# Tuning a minibinder against YfcL

The target is YfcL, a protein from Gammaproteobacteria. Its binding site is a mostly helical surface with a nonpolar centre and charged edges, met here by a 76-residue minibinder.

Target sequence: MTDFWTKTETLLREMEADEEYDLFAIGYVIPQVALAHQQFDDVADPAQTVRDYVAHCMTQDNIEQADQRLIQQVLDAALQ

Starting binder: MASSKEIERLVKLMVKDYAEGRPSLNFSNAERLHEIVVSEEDREVFKKLLDEEVKKYGDKKLAIVMKAHAKFILAR

Folding the sequences together gives this model.
């Protein structure tokens, strides 16, 4: 039985090889999910927790709107 | 204290994976750096080497991605 974090991190690594996803968007998401894993391991809705955490990170890093859309595409694929 | 040469090797590989596209995308370099960059001295060496390597490319998106990697590497 694979937990949410292992499944999600494995899928993200597979997506790195897929040219459909923007390289820098995937490279942004992978470390943020690893950080969220360290901070929020025991939560009721880990997928939503990841979405909220990455949204917070994008605000802190002043990510441009176009790049935010690419990052959201990565999250949608990895989290569903 | 980890070897400065090993930190430098891993930093160059990690940055190259994202700067030059997909010759060999691999978060494993960052995971290894997380394991070995422990002491205050190694953390300062890592930060300096990463900054220098990223500057070689002059790429704003690369800098953002490597900042996210550095956050993970330095987290405790």
């Amino acid at each position: 039985m694979t937990d949410f974090w292992t499944k999600t991190e494995t899928l993200l690594r597979e997506m790195e090889a897929d040219e459909e996803y923007d390289l820098f968007a995937i490279g942004y998401v992978i470390p943020q999910v690893a950080l969220a894993h360290q901070q929020f391991d025991d939560v009721a809705d880990p997928a939503q927790t990841v979405r909220d955490y990455v949204a917070h990170c994008m605000t802190q890093d002043n990510i441009e709107q176009a790049d935010q859309r690419l990052i959201q595409q990565v999250l949608d694929a990895a989290l569903q | 204290m980890a070897s400065s040469k090993e930190i430098e090797r891993l930093v160059k590989l990690m940055v190259k994976d994202y700067a030059e596209g997909r010759p060999s995308l691999n978060f494993s370099n960052a995971e290894r750096l997380h394991e070995i960059v422990v002491s205050e001295e190694d953390r300062e060496v890592f930060k300096k080497l990463l900054d220098e390597e990223v500057k070689k490319y002059g790429d704003k998106k690369l800098a953002i991605v490597m900042k996210a990697h550095a956050k993970f590497i330095l987290a405790r």

The site centres on target Pro31, Ala34 and Leu35, with target Arg13 and Glu16 on one side and target Asp61 and Asp67 on another. Below, residues belong to the binder unless marked as the target's.

All structures and binding effects are computed from modelled interfaces, not measured. Each variant is built on the running best, initially the starting binder, and its changes carry forward only where stated.

## Helices 2 and 4

Q: Ser28 grazes target Arg13, while Lys71 hydrogen-bonds to target Gln32 and rests on target Leu35. If we make S28D/K71R, do we lose predicted affinity?

A: No, predicted affinity is about the same, and the running best stands. Asp28 forms a salt bridge with target Arg13, and Arg71 keeps the lysine's contacts while adding a bridge to target Asp61. These ion pairs may only just repay the cost of shedding water.

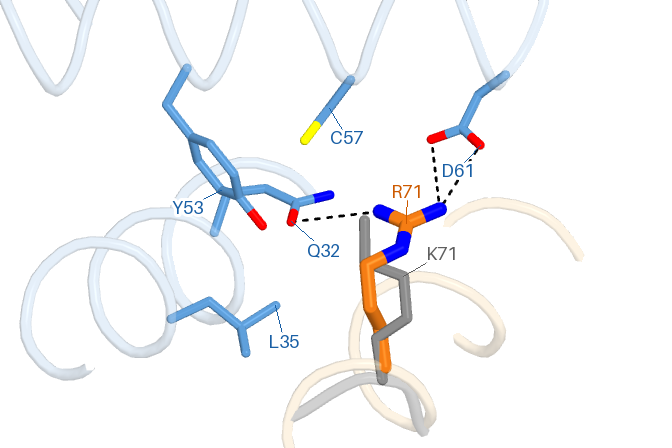
K71R near target Gln32, Leu35 and Asp61, with the old side chain gray, the new one orange and target residues blue. Throughout, dashed lines are the polar contacts of just the one model drawn; the description keeps to bonds found in a majority of the models.

Q: Arg22 brushes target Leu23, Ala68 sits on target Pro31, and Lys71 meets target Gln32 and Leu35. How does modelled binding shift, if at all, with R22K/A68P/K71R?

A: It shifts downward. Lys22 has no stable contact, Pro68 touches target Tyr28, Pro31 and Gln32, and Arg71 trades the lysine's partners for target Asp61. Proline lacks a backbone amide hydrogen and may distort helix 4.

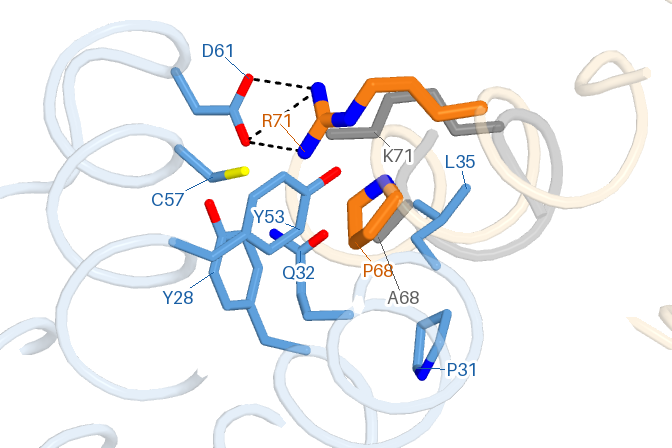
A68P/K71R near target Tyr28, Pro31, Gln32 and Asp61.

Q: Arg22 skims target Leu23, and Phe27 lies against target Arg13, Ile30, Pro31 and Ala34. Is R22V/F27Y a predicted gain or loss for binding?

A: Seemingly a loss. Val22 makes no lasting contact, and Tyr27 keeps only target Ile30 and Pro31. The added hydroxyl may suit this largely nonpolar patch poorly.

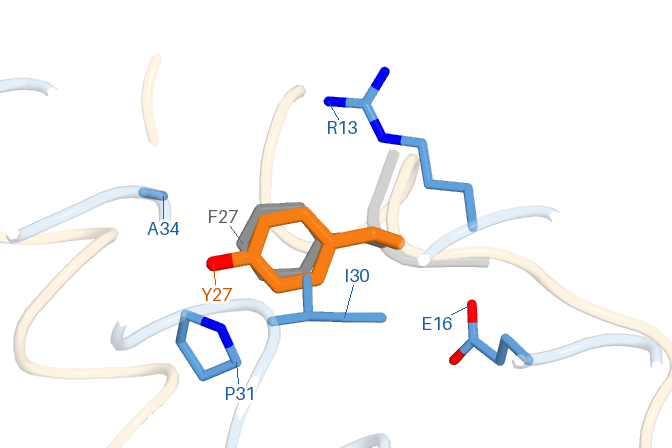
F27Y near target Arg13, Ile30, Pro31 and Ala34.

Q: Loop residues Met1 and Ser24 have no regular target partners, while Glu31 forms a salt bridge with target Arg13. Is M1S/S24N/E31Q predicted to be a poorer binder than the running best?

A: No, it is predicted to be better, and all three changes carry forward. Gln31 hydrogen-bonds to target Arg13, while Ser1 and Asn24 make no consistent contact here. A neutral partner seems sufficient, but the contacts do not explain the gain.

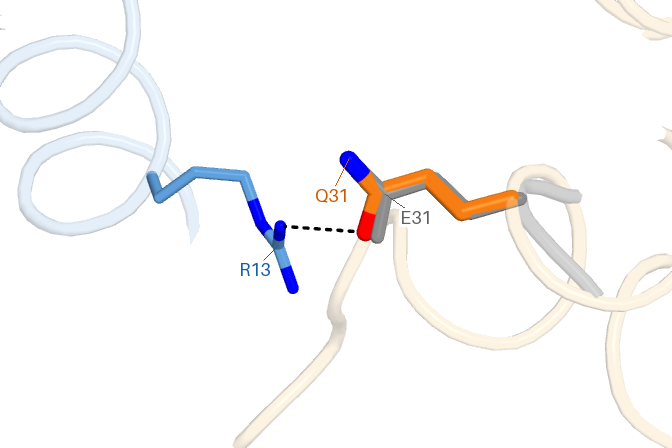
E31Q beside target Arg13.

## Helix 4 and the tail beyond it

Q: Lys71 meets target Gln32 and Leu35, and Phe72 covers target Ala34 and Leu35. Is computed binding improved by K71V/F72T?

A: It appears not; computed binding worsens greatly. Val71 keeps only target Leu35, Thr72 merely grazes the surface, and the binder shifts position. Losing both a hydrogen bond and a large ring probably matters, and both replacements are β-branched, which helices tend to disfavor.

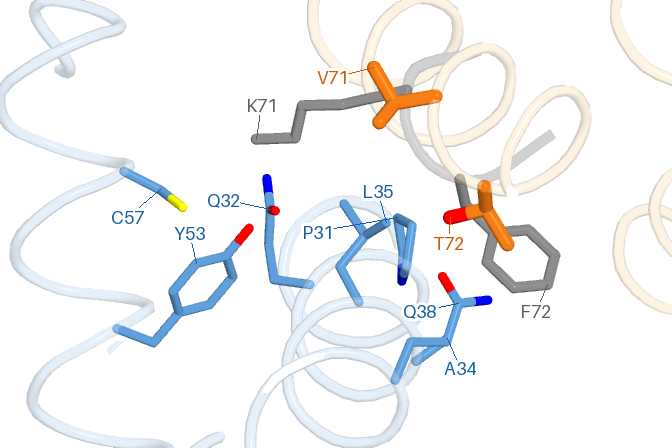
K71V/F72T near target Gln32, Ala34 and Leu35.

Q: Lys67 pairs with target Asp61, and Ala75 in the tail lightly touches target Leu35 and Gln38. If we make K67E/A75G, do we lose predicted affinity?

A: Yes, predicted affinity falls. Glu67 finds no partner, Gly75 only brushes target Gln38, and Lys71 loses its hydrogen bond. Placing an acid near target Asp61 is a plausible cause, though glycine may also loosen the tail.

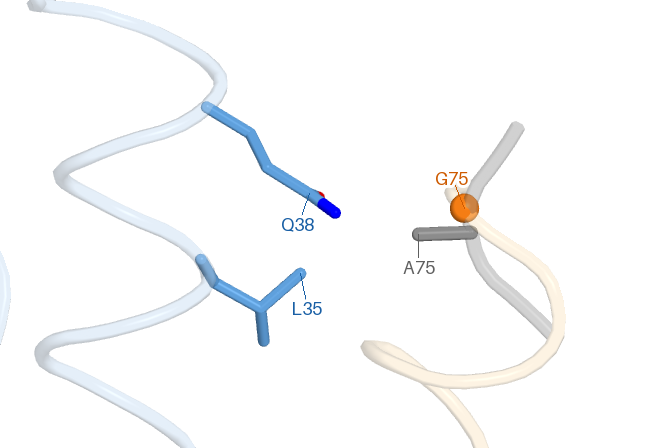
A75G near target Leu35 and Gln38.

Q: Gly21 skims target Leu23, Lys67 pairs with target Asp61, and Phe72 covers target Ala34 and Leu35. How does modelled binding shift, if at all, with G21A/K67Y/F72L?

A: It shifts downward. Ala21 still skims target Leu23, Tyr67 has no stable partner, and Leu72 meets target Pro31, Ala34 and Leu35. The missing salt bridge, the missing ring at 72, or both could be responsible.

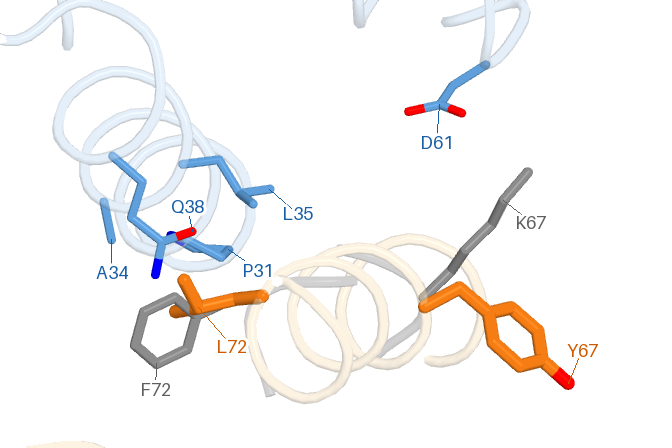
K67Y/F72L near target Pro31, Ala34, Leu35 and Asp61.

Q: Ser28 now hydrogen-bonds to target Arg13, and Ala75 scarcely reaches target Leu35 and Gln38. Is S28D/A75F a predicted gain or loss for binding?

A: Seemingly a gain, and both changes join the running best. Asp28 forms a salt bridge with target Arg13, and Phe75 lies across target Leu35, Gln38 and Gln39. Since S28D brought no gain alongside K71R, the surface buried by the ring is the likelier source, though neither change is tested alone.

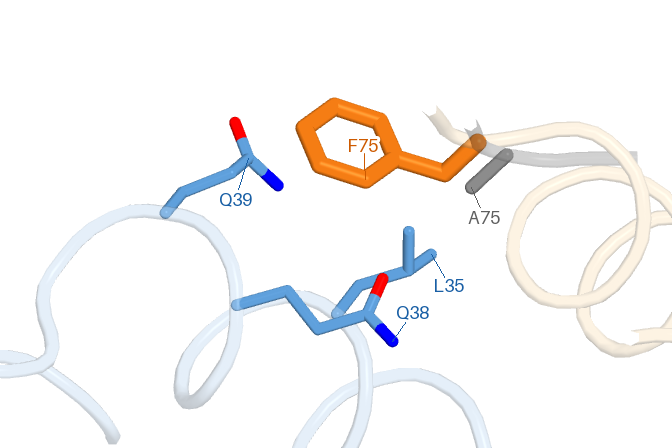
A75F near target Leu35, Gln38 and Gln39.

## The centre of the site

Q: Pro23 rests on target Glu16 and Ala17, Phe27 on target Ile30, Pro31 and Ala34, and Ala68 on target Pro31. Is P23G/F27Y/A68V predicted to be a poorer binder than the running best?

A: Yes, poorer by prediction. Gly23 makes only glancing contact. Tyr27 leaves target Pro31 and Ala34 and hydrogen-bonds to target Glu9. Val68 adds target Tyr28 and Gln32, while Lys71 loses its hydrogen bond. The hydroxyl may draw the ring away, and valine may crowd the centre.

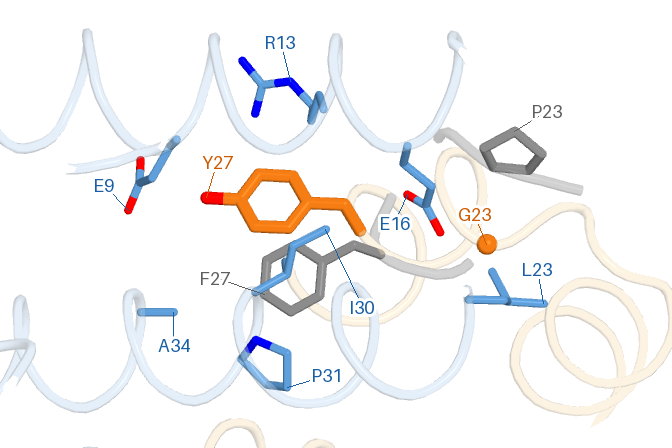
P23G/F27Y near target Glu9, Arg13, Glu16 and Ile30.

Q: Val65 touches target Phe24 and Gly27; Phe72, target Ala34, Leu35 and Gln38; and Phe75, target Leu35, Gln38 and Gln39. Is computed binding improved by V65A/F72M/F75M?

A: It appears not; computed binding drops sharply. Ala65 keeps only target Phe24, and Met72 meets only target Pro31, although Met75 retains the ring's partners. Thinner packing at 65 and 72 probably contributes.

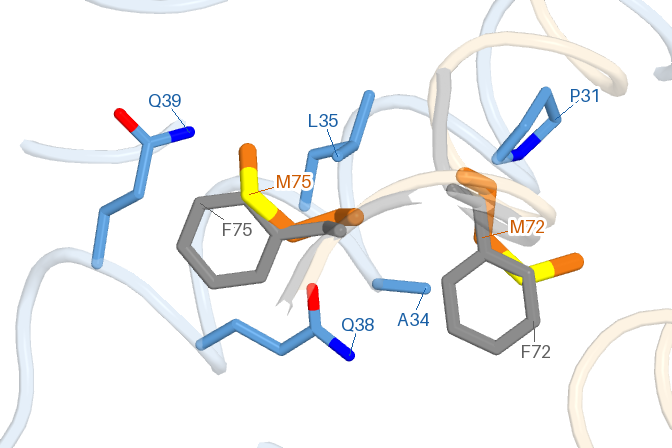
F72M/F75M near target Pro31, Leu35, Gln38 and Gln39.

Q: Leu25 grazes target Arg13, Lys61 lies on target Phe24 and pairs with target Asp67, and Phe72 covers target Ala34, Leu35 and Gln38. If we make L25N/K61I/F72L, do we lose predicted affinity?

A: Yes, predicted affinity falls steeply. Asn25 has no lasting contact, Ile61 keeps target Phe24 without the salt bridge, and Leu72 exchanges target Gln38 for target Pro31. Losses of charge and aromatic surface may add up.

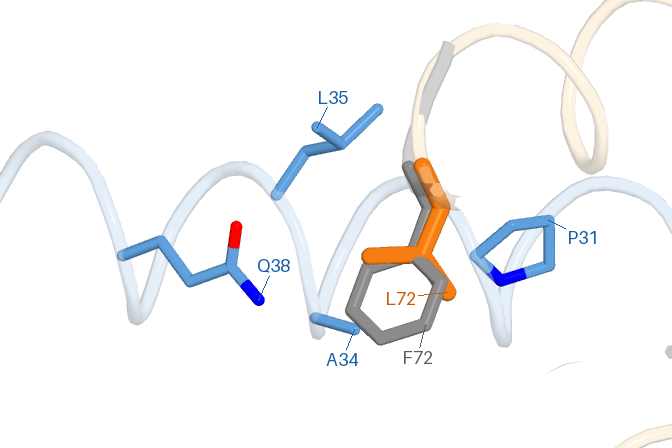
F72L near target Pro31, Ala34, Leu35 and Gln38.

Q: Asn26 brushes target Glu16, while Ala68 and His69 sit against target Pro31. How does modelled binding shift, if at all, with N26R/A68E/H69F?

A: It shifts far downward. Arg26 gains a salt bridge with target Glu16, and Phe69 stays on target Pro31. Glu68 hydrogen-bonds to target Gln32 in place of Lys71 but lies close to target Asp61. Repulsion and crowding there may outweigh the new bonds.

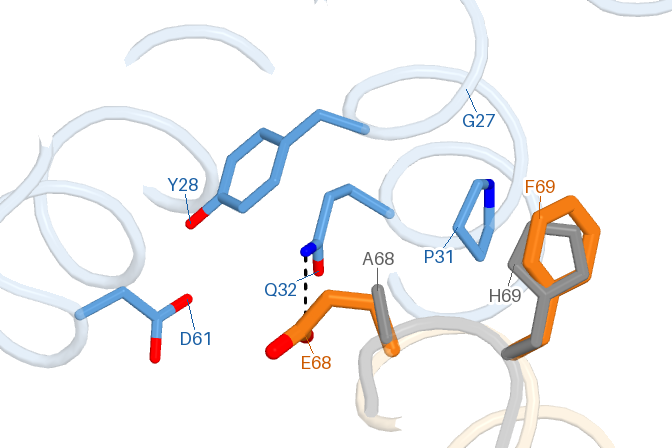
A68E/H69F near target Pro31, Gln32 and Asp61.

Q: Leu25 grazes target Arg13, Asp28 pairs with that arginine, and Phe72 covers target Ala34, Leu35 and Gln38. Is L25M/D28E/F72M a predicted gain or loss for binding?

A: Seemingly a loss. Met25 makes a backbone hydrogen bond to target Glu16, but Glu28 loses the salt bridge and Met72 holds only target Leu35. The longer acid may be badly placed, and flexible methionine may be a poor substitute for a flat ring.

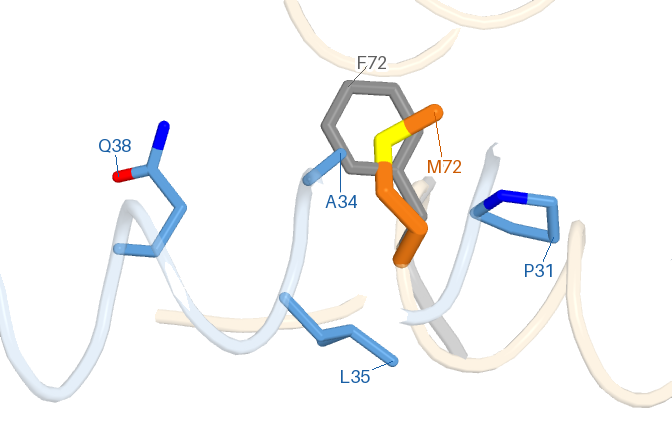
F72M near target Ala34, Leu35 and Gln38.

## The loop before helix 2 and the helical face

Q: Pro23 rests on target Glu16 and Ala17, and Asn26 just reaches target Glu16. Is P23R/N26Y/F75Y predicted to be a poorer binder than the running best?

A: No, it is predicted to be roughly equivalent, and is not carried forward. Arg23 adds target Glu19 and Leu23, plus a hydrogen bond to the backbone of target Tyr21. Tyr26 lies on target Glu16, Leu23 and Gly27, and Tyr75 keeps the phenylalanine's partners. Why the extra contacts bring no gain is unclear.

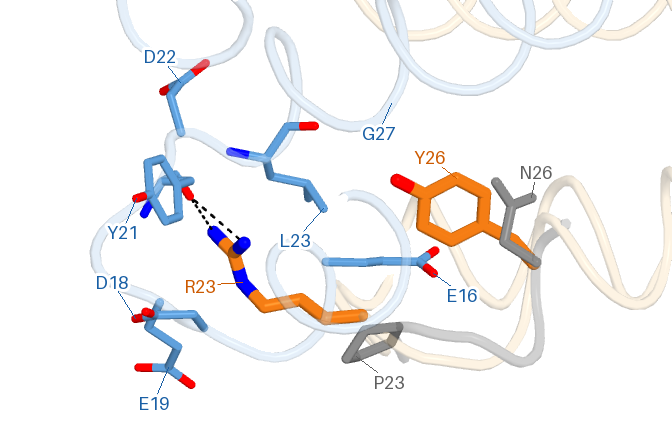
P23R/N26Y near target Glu16, Glu19, Tyr21 and Leu23.

Q: Ile64 nestles among target Phe24, Tyr28 and Ile63, while Lys71 and Phe72 together span target Gln32, Ala34, Leu35 and Gln38. Is computed binding improved by I64F/K71I/F72P?

A: It appears not; computed binding is much worse. The binder cannot be placed reliably, so its new contacts are unknown. Extra bulk at 64, a lost polar group at 71 and a helix-breaking proline at 72 could each contribute.

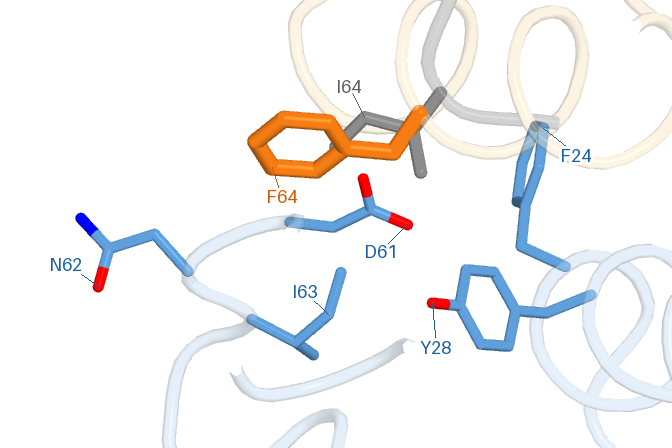
I64F with target Phe24, Tyr28 and Ile63.

Q: Ala68 sits on target Pro31, and Lys71 meets target Gln32 and Leu35. If we make A68P/K71R, do we lose predicted affinity?

A: Yes, predicted affinity falls. Pro68 again spreads onto target Tyr28 and Gln32, Arg71 takes over Lys67's salt bridge to target Asp61, and Ile64 loses target Tyr28 and Ile63. Because K71R is tolerated alongside S28D, proline is the likelier cause.

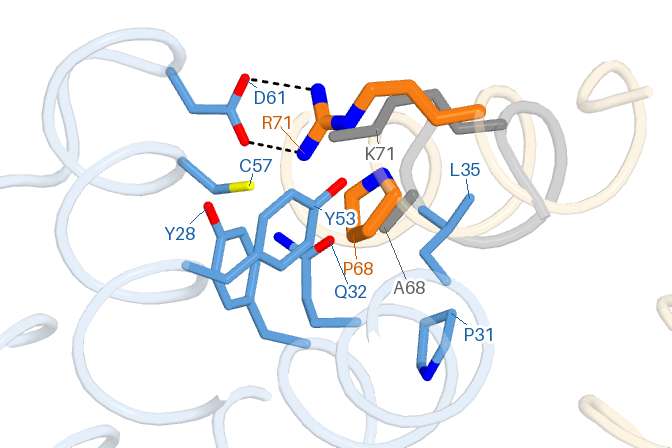
A68P/K71R near target Tyr28, Pro31, Gln32 and Asp61.

Q: Phe27 touches target Ile30, Pro31 and Ala34; Lys61, target Phe24 and Asp67; and Ala68, target Pro31. How does modelled binding shift, if at all, with F27W/K61V/A68E?

A: It shifts sharply downward. Trp27 keeps the old contacts and adds target Arg13, but Val61 cannot pair with target Asp67, and Glu68 again approaches target Asp61. Unfavorable electrostatics is a likely reason, which leaves tryptophan's own effect unresolved.

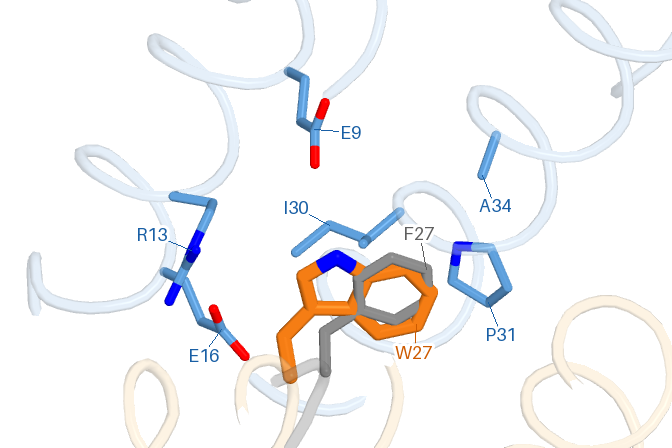
F27W near target Arg13, Ile30, Pro31 and Ala34.

## The whole interface

The overall best design is M1S/S24N/S28D/E31Q/A75F. It is predicted to bind better than the starting binder, and its interface is modelled with confidence. In this complex Asn24 makes backbone hydrogen bonds to target Arg13 and Glu16.

Final binder: SASSKEIERLVKLMVKDYAEGRPNLNFDNAQRLHEIVVSEEDREVFKKLLDEEVKKYGDKKLAIVMKAHAKFILFR

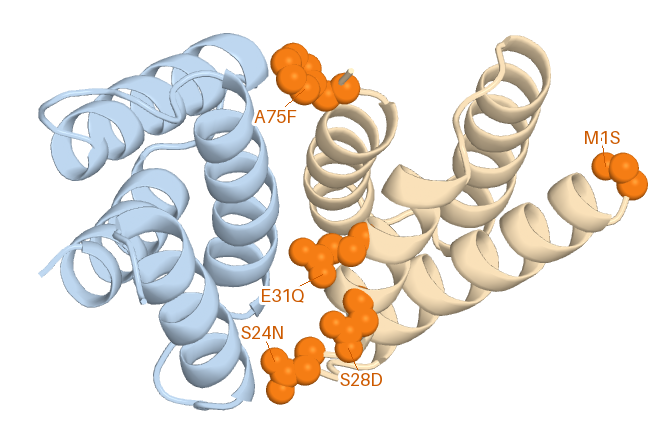
The final complex, with the target pale blue, the binder pale orange and side chains that differ from the start as orange spheres.

## What YfcL wants from a binder

The predictions favor aromatic cover over the nonpolar centre: Phe27 on target Ile30, Pro31 and Ala34, Phe72 on target Ala34 and Leu35, and phenylalanine or perhaps tyrosine at 75, reaching target Gln38 and Gln39. They also favor aliphatic Ile64 and Val65 against target Phe24, and small Ala68 against target Pro31.

At the edges, they favor Lys61 and Lys67 opposite target Asp67 and Asp61 respectively, Lys71 bonded to target Gln32, and Asp28 facing target Arg13, with neutral Gln31 nearby.

Because every variant combines changes, these preferences are inferences. With that caution, the predictions argue against replacing Phe72, putting tyrosine at 27, removing the positive charges at 61, 67 or 71, and placing proline, valine or glutamate at 68. Extra contacts alone do not ensure better predicted binding.